Substitutions in a helical minibinder against a Bacteroidota DUF4359 protein

The target is a DUF4359 domain-containing protein from Bacteroidota.

Target sequence: MKNFFTLILLIGMGLPVWAQNQSSISYKANDSVMVTAILRHLQENPVDSIQARVMKQQFYQKLNKSHARILSWNVVMGIGQIITLRFKPEYTREVNQVFESGAWGGFKTEFYPSYDFLPIYPVMLEKEKKLNK

Starting binder sequence: MSEYQKAVKNLKKQLKSIQKSLNKMLKKIKKGKKPDPDLVDKYWMLLALFFMAREQLSYLDDGDEVKGLSSKVLKKLEKEVKEVEKQINK

Co-folded model of the target and the binder:
């Protein structure tokens, strides 16, 4: 079993400032998780192209058949590909195996549990404005 | 109840639900001779989700409610994580 997850222990630091804002953060009482997959190009130049290898391994079909919902898929110059996924935690091993069997050999893959900061940003912006007045 | 207060309430409900799931799963991991790999992977993901939800809650300045999911809970989880690691590496 390959453990790509790092336990992050946060020492609780209370934020002292009470803030009211109009933005909403809506999280369903749903047990789904967001995971960011990073697919880095291997430096070796294989006989076949990376895409030909990934397609031969049926990566796209395996991902489509999995319980992961694709939220975004960005190709980032200088890094590789960054895919944001959402799935229930019970499918963690299934999703990891999709990338192991479908993307290895073409890409080096990394997985990071993540959360969407976009709904938090307006809250932090308003707090920052009040501090600088 | 404002949208802000609803989001905080939902995050707290999520944290309590995850905590219950983690406790139940830890008991199953401790009972097995060799832990089920699916159960272990799910446990690590839920633990990550728990800490991420707590971090999100900290941005919303809900100190009293975050205090209810206290440093005692975090210390207990830290000990339980170390115990899971021992079981996996057995």
């Amino acid at each position: 079993m390959k453990n790509f997850f790092t336990l992050i222990l946060l020492i609780g630091m209370g934020l002292p400032v009470w803030a009211q804002n109009q933005s909403s953060i809506s999280y369903k009482a749903n047990d789904s998780v967001m995971v960011t997959a990073i697919l880095r190009h291997l430096q070796e130049n294989p006989v076949d192209s990376i895409q030909a290898r990934v397609m031969k391994q049926q990566f796209y079909q395996k991902l489509n058949k999995s319980h992961a919902r694709i939220l975004s898929w960005n190709v980032v110059m200088g890094i590789g590909q960054i895919i944001t996924l959402r799935f229930k935690p019970e499918y963690t091993r299934e999703v990891n195996q999709v990338f192991e069997s479908g993307a290895w050999g073409g890409f080096k893959t990394e997985f990071y549990p993540s959360y969407d900061f976009l709904p938090i940003y307006p809250v932090m912006l308003e707090k920052e404005k009040k501090l600088n007045k | 109840m404002s949208e802000y207060q609803k989001a905080v309430k939902n995050l707290k409900k999520q944290l309590k639900s995850i905590q219950k799931s983690l406790n139940k799963m830890l008991k199953k991991i401790k009972k097995g001779k060799k832990p089920d790999p699916d159960l272990v992977d799910k446990y690590w993901m839920l633990l990550a989700l728990f800490f991420m939800a707590r971090e999100q809650l900290s941005y919303l300045d809900d100190g009293d409610e975050v205090k209810g999911l206290s440093s005692k809970v975090l210390k207990k989880l830290e000990k339980e994580v170390k115990e899971v690691e021992k079981q996996i590496n057995k």

All structures and binding outcomes described here are computed predictions, not measurements.

1. The first mutant, F51Y+L74F+V81I, takes the starting design as its template and alters one position in binder helix 2 and two in helix 3, none in steady contact with the target. Predicted binding is essentially unchanged, and the template stays. The pose shifts, with binder D38 gaining a salt bridge to target R93 and binder M45 leaving target F87. The new side chains also lack steady contacts, which probably explains the tolerance.

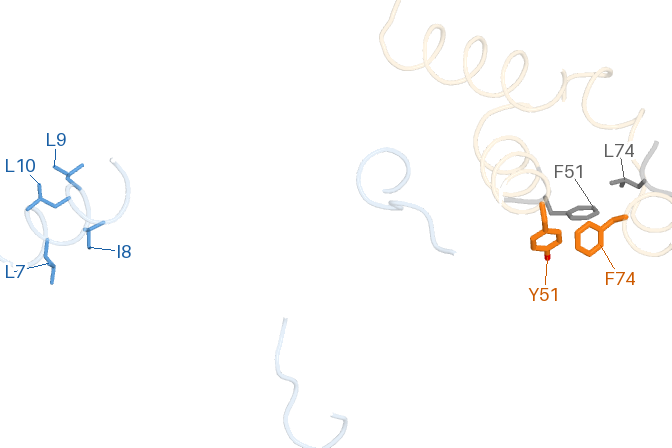
F51Y and L74F near target L7, I8, L9 and L10, with old side chains in gray, new ones in orange and target residues in blue. Throughout, dashed lines are the polar contacts of just the one model drawn; some don't hold up in repeat predictions, and the text doesn't count them.

2. In M45D+L60Y, the helix 2 methionine being replaced lies against target F5, V33, V35, F87, P89, T92 and P113, while the loop leucine touches target I25 and V123. The mutant is a far poorer predicted binder and is set aside. No reliable pose emerges. Burying a charged aspartate in a largely hydrophobic patch is the likely cost, although the tyrosine may contribute.

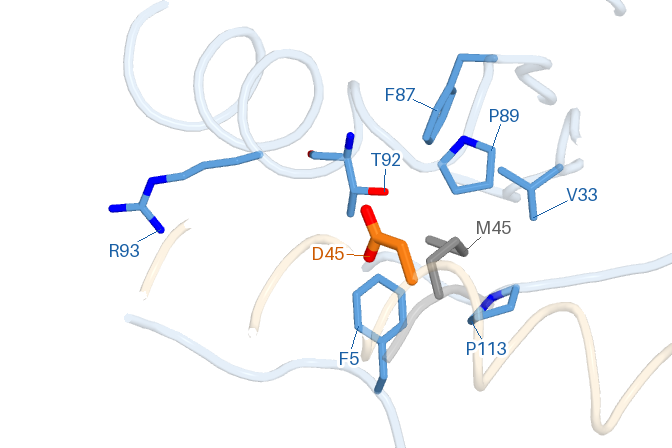
M45D overlaid on the template's pose, among target F5, V33, F87, P89, T92 and P113.

3. F51I returns to the helix 2 phenylalanine that has no steady target partner. The prediction comes out about level, leaving the template in place. Isoleucine finds no partner either, though in a shifted pose binder D38 pairs with target R93, binder L60 reaches target I120, and binder M45 loses target F87. An aromatic ring appears unnecessary at position 51.

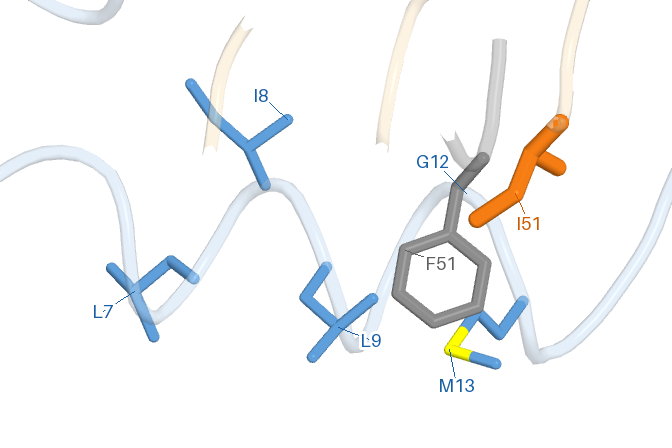
F51I with target L7, I8, L9, G12 and M13.

4. Y59L replaces a helix 2 tyrosine that rests on target F117, I120 and M124 and makes a backbone hydrogen bond with target K127. This substitution alone is predicted to impair binding severely, and it is not kept. The mutant cannot be placed on the target with confidence. Hydrophobicity is evidently not enough here: leucine probably lacks the reach and flat face with which the ring spans these residues.

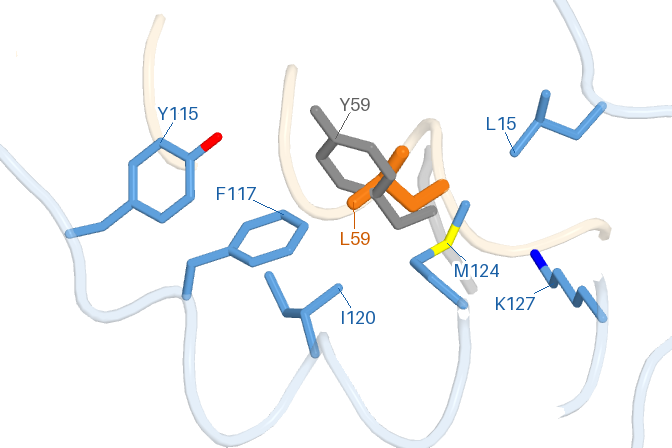
Y59L overlaid on the template's pose, beside target Y115, F117, I120, M124 and K127.

5. P37D+Q56E+E78K changes the charge at three positions. In helix 2, P37 touches target R93 and Q56 lies against target Y115 and I120, while E78 in helix 3 has no steady contact. The mutant comes out behind in the prediction and is dropped. Its pose is uncertain. A carboxylate at position 56 may be costly to shield from water between aromatic and aliphatic neighbours, but the substitutions cannot be judged separately.

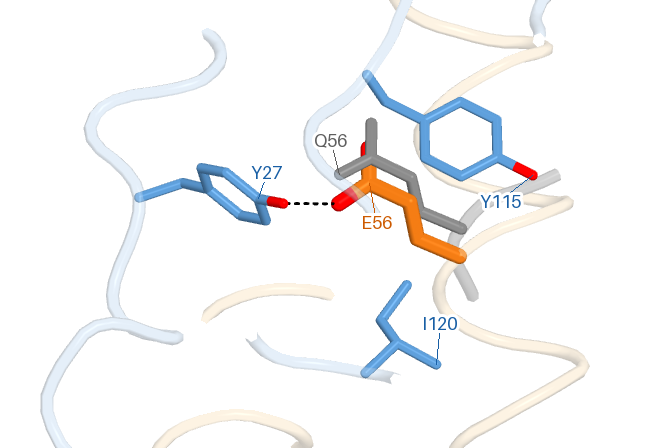
Q56E with target Y27, Y115 and I120.

6. E3K+Q56P combines a charge reversal in helix 1, where E3 has no steady contact, with replacement of the glutamine beside target Y115 and I120. The pair is predicted to destabilize the complex greatly, so the template stands. The prediction settles on no dependable pose. Proline is the stronger suspect, since it cannot donate a backbone hydrogen bond and could distort helix 2 just ahead of binder Y59.

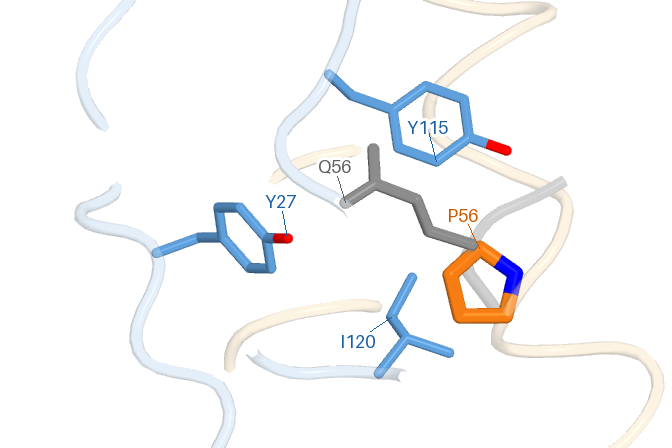
Q56P overlaid on the template's pose, near target Y27, Y115 and I120.

7. D41Q+A48F+M52H falls entirely within helix 2. D41 touches target T92 and forms a salt bridge with target R93, A48 meets target P113, and M52 covers target P113, S114 and Y115. This mutant falls far behind in the prediction and is discarded. With no trustworthy pose, the cause remains open: the lost charge pair, a bulky ring at position 48 and a polar histidine at position 52 could each contribute.

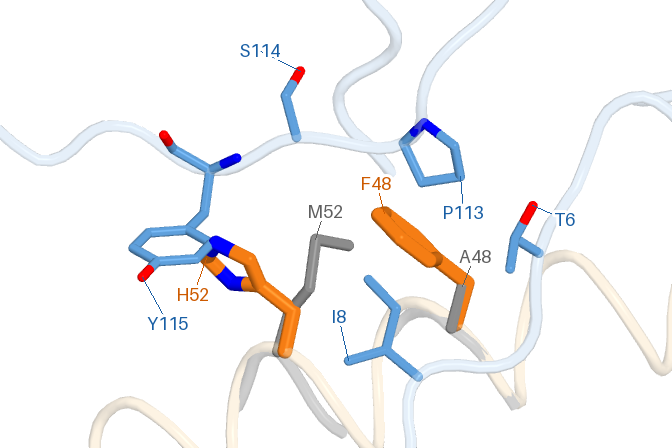
M52H and A48F overlaid on the template's pose, with target T6, I8, P113, S114 and Y115.

8. L49M replaces a helix 2 leucine in contact with target V33. The result is a better predicted binder, which becomes the template. Methionine keeps V33 and also reaches target P89, and as the pose shifts, binder D62 forms a salt bridge with target K127. The longer, unbranched side chain probably fills the edge of the hydrophobic patch around binder M45 more completely.

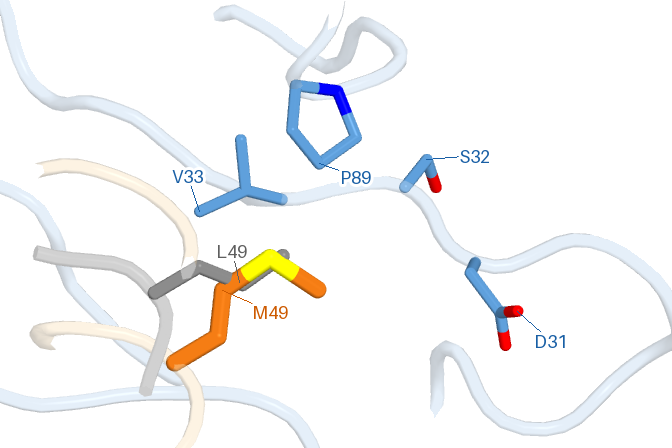
L49M with target D31, S32, V33 and P89.

9. The next mutant is Q14R+M52L. In the new template, Q14 in helix 1 touches target Y27, and M52 contacts target Q20, N21 and Q22 as well as P113, S114 and Y115. Predicted binding hardly moves, and neither substitution is carried forward. In a shifted pose, the arginine hydrogen-bonds to the backbone of target A29, N30 and S32, while the leucine retains only target P113, S114 and Y115. Gains and losses may cancel, or these peripheral contacts may count for little.

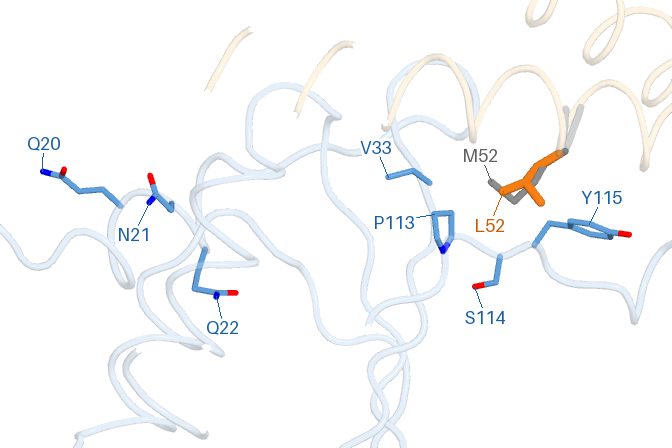
M52L with target Q20, N21, Q22, P113, S114 and Y115.

10. A7V+K42H enlarges a helix 1 alanine that now has no steady contact and replaces the helix 2 lysine lying against target P89 and E90. Together they are predicted to impair binding sharply, and the template is retained. The binder adopts a different pose, with the valine on target P119 and the histidine on target T92 and R93. The repositioning may underlie the loss, but the contacts do not show why it occurs.

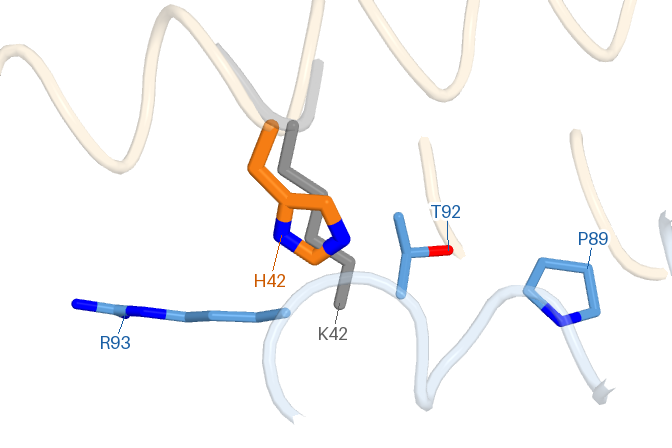
K42H with target P89, T92 and R93, the template binder overlaid on the mutant's pose.

11. P37G+K42H pairs the same replacement of K42, beside target P89 and E90, with removal of the helix 2 proline that touches target R93. The mutant comes out ahead in the prediction and takes over as template. Histidine this time stays on P89 and E90, while glycine only grazes R93. A shift in pose brings binder K13 and S17 to target N30 and D31, with S17 hydrogen-bonding to the N30 backbone. This closer seating of helix 1 may explain the gain, which cannot be assigned to either substitution alone.

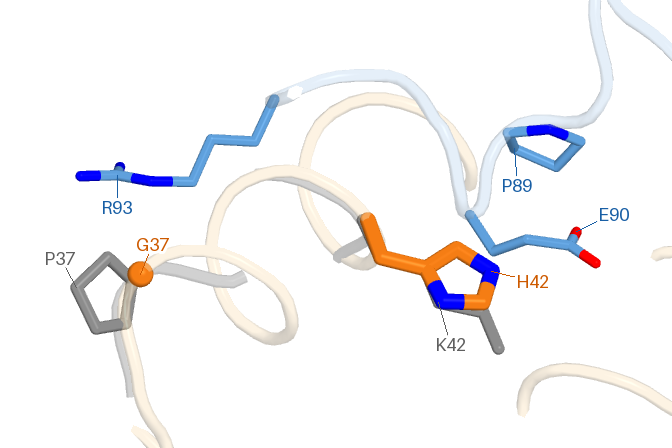
K42H and P37G with target P89, E90 and R93.

12. In E3Q+D41T+E55Y, three acidic binder residues become neutral. E3 now touches target P122, D41 contacts target T92 and pairs with target R93, and E55 in helix 2 hydrogen-bonds to target Y115. A poorer predicted binder results, and it is not adopted. Q3 keeps its contact, T41 touches the same residues without the salt bridge, and Y55 scarcely reaches Y115. Binder D38 pairs with R93 instead, but apparently does not make up for the lost polar interactions.

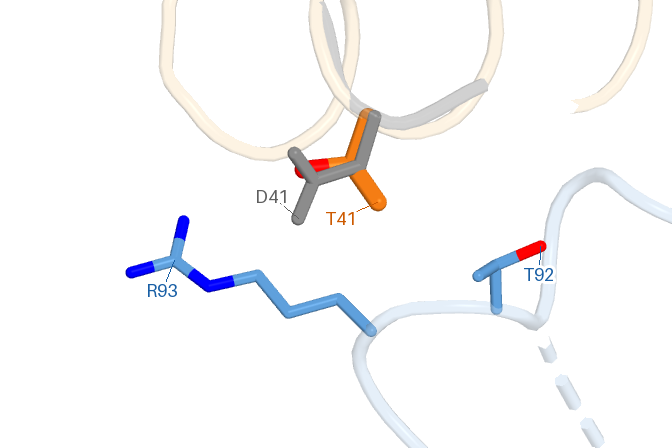
D41T with target T92 and R93, the template binder overlaid on the mutant's pose.

13. A7V+S17A+S70K alters A7 in helix 1 and S70 in helix 3, neither in steady contact, along with the helix 1 serine that touches target D31 and hydrogen-bonds to the backbone of target N30. The combination is predicted to stabilize the complex and becomes the template. V7 meets target P119, A17 keeps D31 without the hydrogen bond, and K70 has no steady partner. Binder Y59 gains packing and a hydrogen bond with target Y115, binder D61 takes over the target K127 salt bridge from D62, and binder L60 leaves target V123. The added packing at positions 7 and 59 plausibly helps. Since A7V also appears in mutant 10, its effect seems to depend on the surrounding sequence and pose.

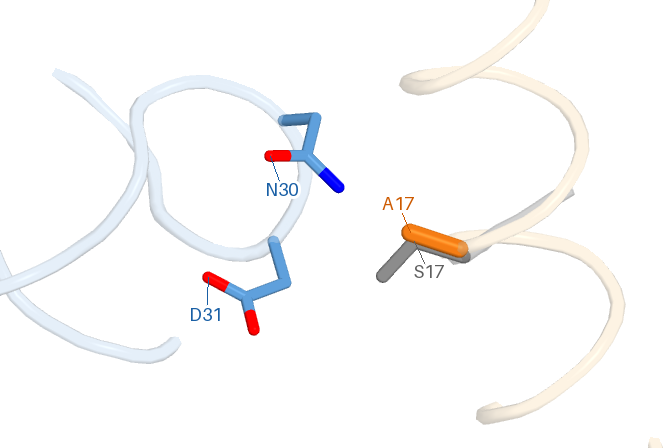
S17A with target N30 and D31.

14. A48I puts a larger, branched side chain where the helix 2 alanine meets target P113. It is predicted neither to improve nor to impair binding appreciably, and alanine stays. Isoleucine touches the same proline, while binder M45 loses target V35. There seems to be room for moderate bulk here, but little to gain from it.

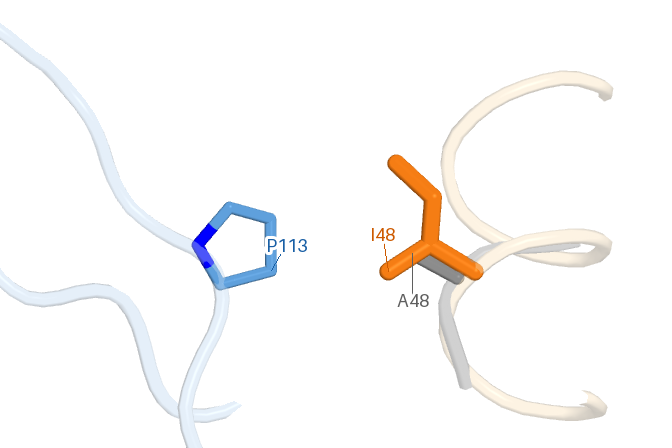
A48I with target P113.

15. D41Y+H42V replaces adjacent helix 2 residues: the aspartate that touches target T92 and pairs with target R93, and the histidine on target P89 and E90. The pair is predicted to impair binding and is left behind. Both new side chains keep those neighbours, and the tyrosine adds a hydrogen bond to target N96. Elsewhere, binder V7 reaches target I120, binder M45 regains target F87, and binder D38 pairs with R93. As in mutant 12, losing the salt bridge from position 41 may outweigh what is gained, though the valine could share responsibility.

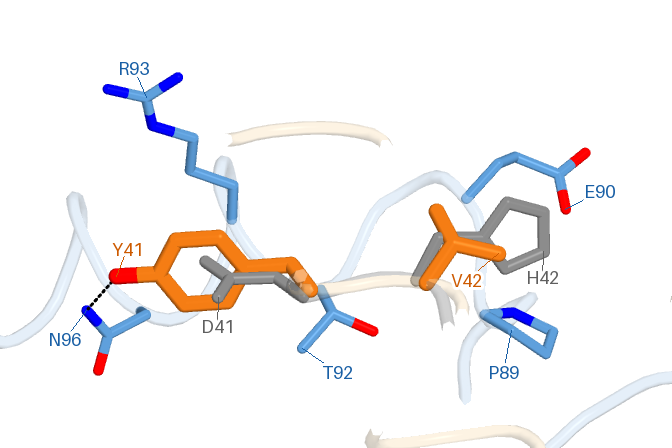
D41Y and H42V with target P89, E90, T92, R93 and N96.

16. E3D+Q14E concerns helix 1, where E3 touches target P122 and Q14 now touches target N30. The mutant and template are about even in the prediction, so the template continues. Both contacts persist, and binder V7 additionally reaches target I120. These positions probably lie at the rim of the interface, where water can accommodate changes in length or charge.

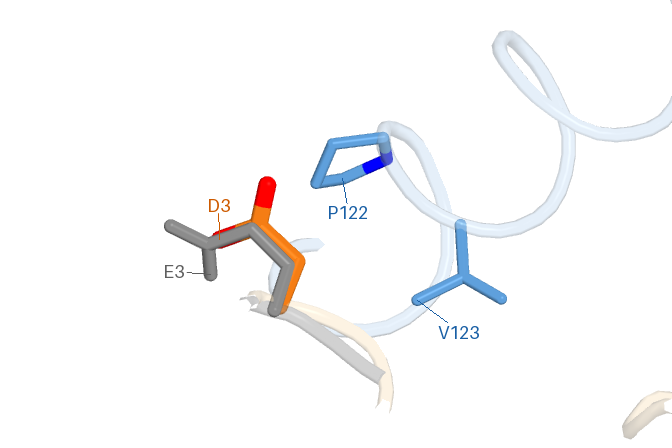
E3D with target P122 and V123.

17. G37P+E55I restores proline where glycine only brushes target R93, and removes the glutamate that hydrogen-bonds to target Y115. Predicted binding stays much the same, and the mutant is not taken forward. Proline rests against R93 again, while isoleucine makes only glancing contact with Y115. Unless the two effects cancel, neither the glycine nor this hydrogen bond is essential, which points further toward D41T as the costly substitution in mutant 12.

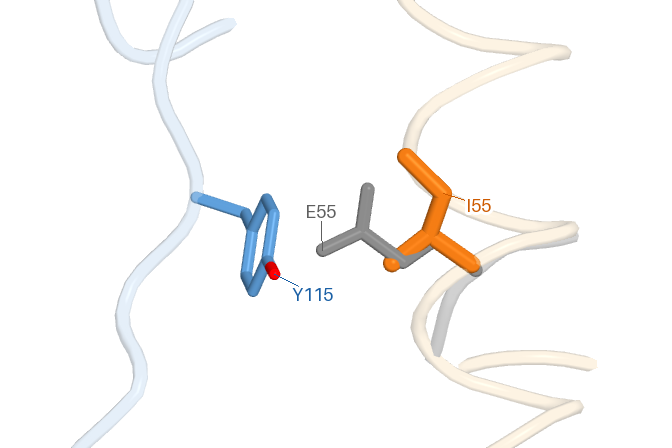
E55I with target Y115.

18. A17P+L46K replaces the helix 1 alanine on target D31 and the helix 2 leucine on target P89. The complex is predicted to be destabilized, and the template is kept. Lysine still touches P89, but the new proline only skims target N30 and D31, and binder V7 loses target P119. Proline may bend helix 1 and loosen its contacts, while a charge at position 46 may suit the nonpolar surface less well than leucine.

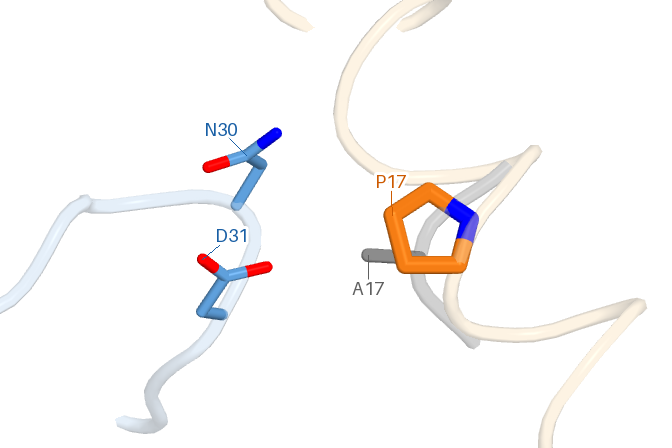
A17P with target N30 and D31.

19. W44I removes a helix 2 tryptophan that touches target F5 in the starting design but has no steady contact in the template. The prediction shows no real difference, and tryptophan is retained. Isoleucine likewise has no steady partner, suggesting that the large ring contributes little to this interface.

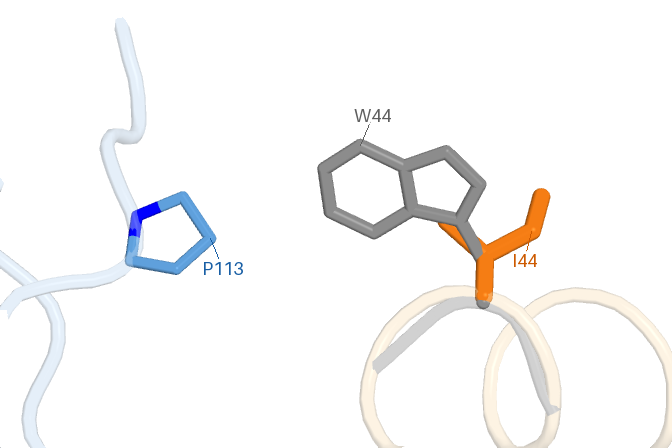
W44I with target P113.

The best design overall is mutant 13, which carries A7V+S17A+P37G+K42H+L49M+S70K relative to the start. It is a far better predicted binder than the starting design, and its interface is modelled with confidence.

Final binder sequence: MSEYQKVVKNLKKQLKAIQKSLNKMLKKIKKGKKPDGDLVDHYWMLLAMFFMAREQLSYLDDGDEVKGLKSKVLKKLEKEVKEVEKQINK

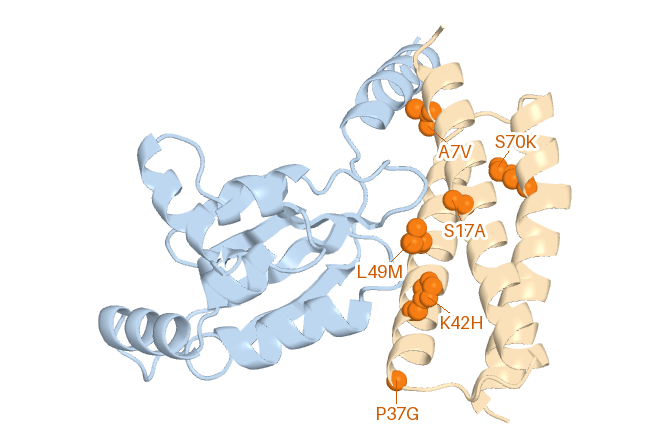
The final complex, with the target in pale blue, the binder in pale orange and the side chains that differ from the start as orange spheres.

The predictions favor a binder whose helix 2 carries most of the interface. At one end, position 59 calls for tyrosine, whose ring lies against target Y115, F117, I120 and M124. In the middle, flexible hydrophobic side chains suit the patch formed by target V33, V35, P89 and P113, with methionine at binder position 45 and methionine preferred to leucine at 49. At the other end, aspartate at position 41 pairs with target R93. Every mutant lacking it comes out behind in the prediction, although each also has other substitutions. The evidence is most direct for positions 49 and 59, which are changed singly.

Around this core, the predictions are compatible with alanine or isoleucine at binder position 48, methionine or leucine at 52, and a neutral glutamine at 56. Helix 1 adds supporting contacts, with valine at position 7 on target P119 and alanine at 17 on target D31, while binder D61 pairs with target K127. Binder positions 3, 14, 44, 51, 74 and 81 appear comparatively tolerant. The predictions argue against an aliphatic replacement for Y59 such as leucine and, less directly, against removing the charge at 41, introducing charge at 45, 46 or 56, and placing proline within the contacting helices at 17 or 56.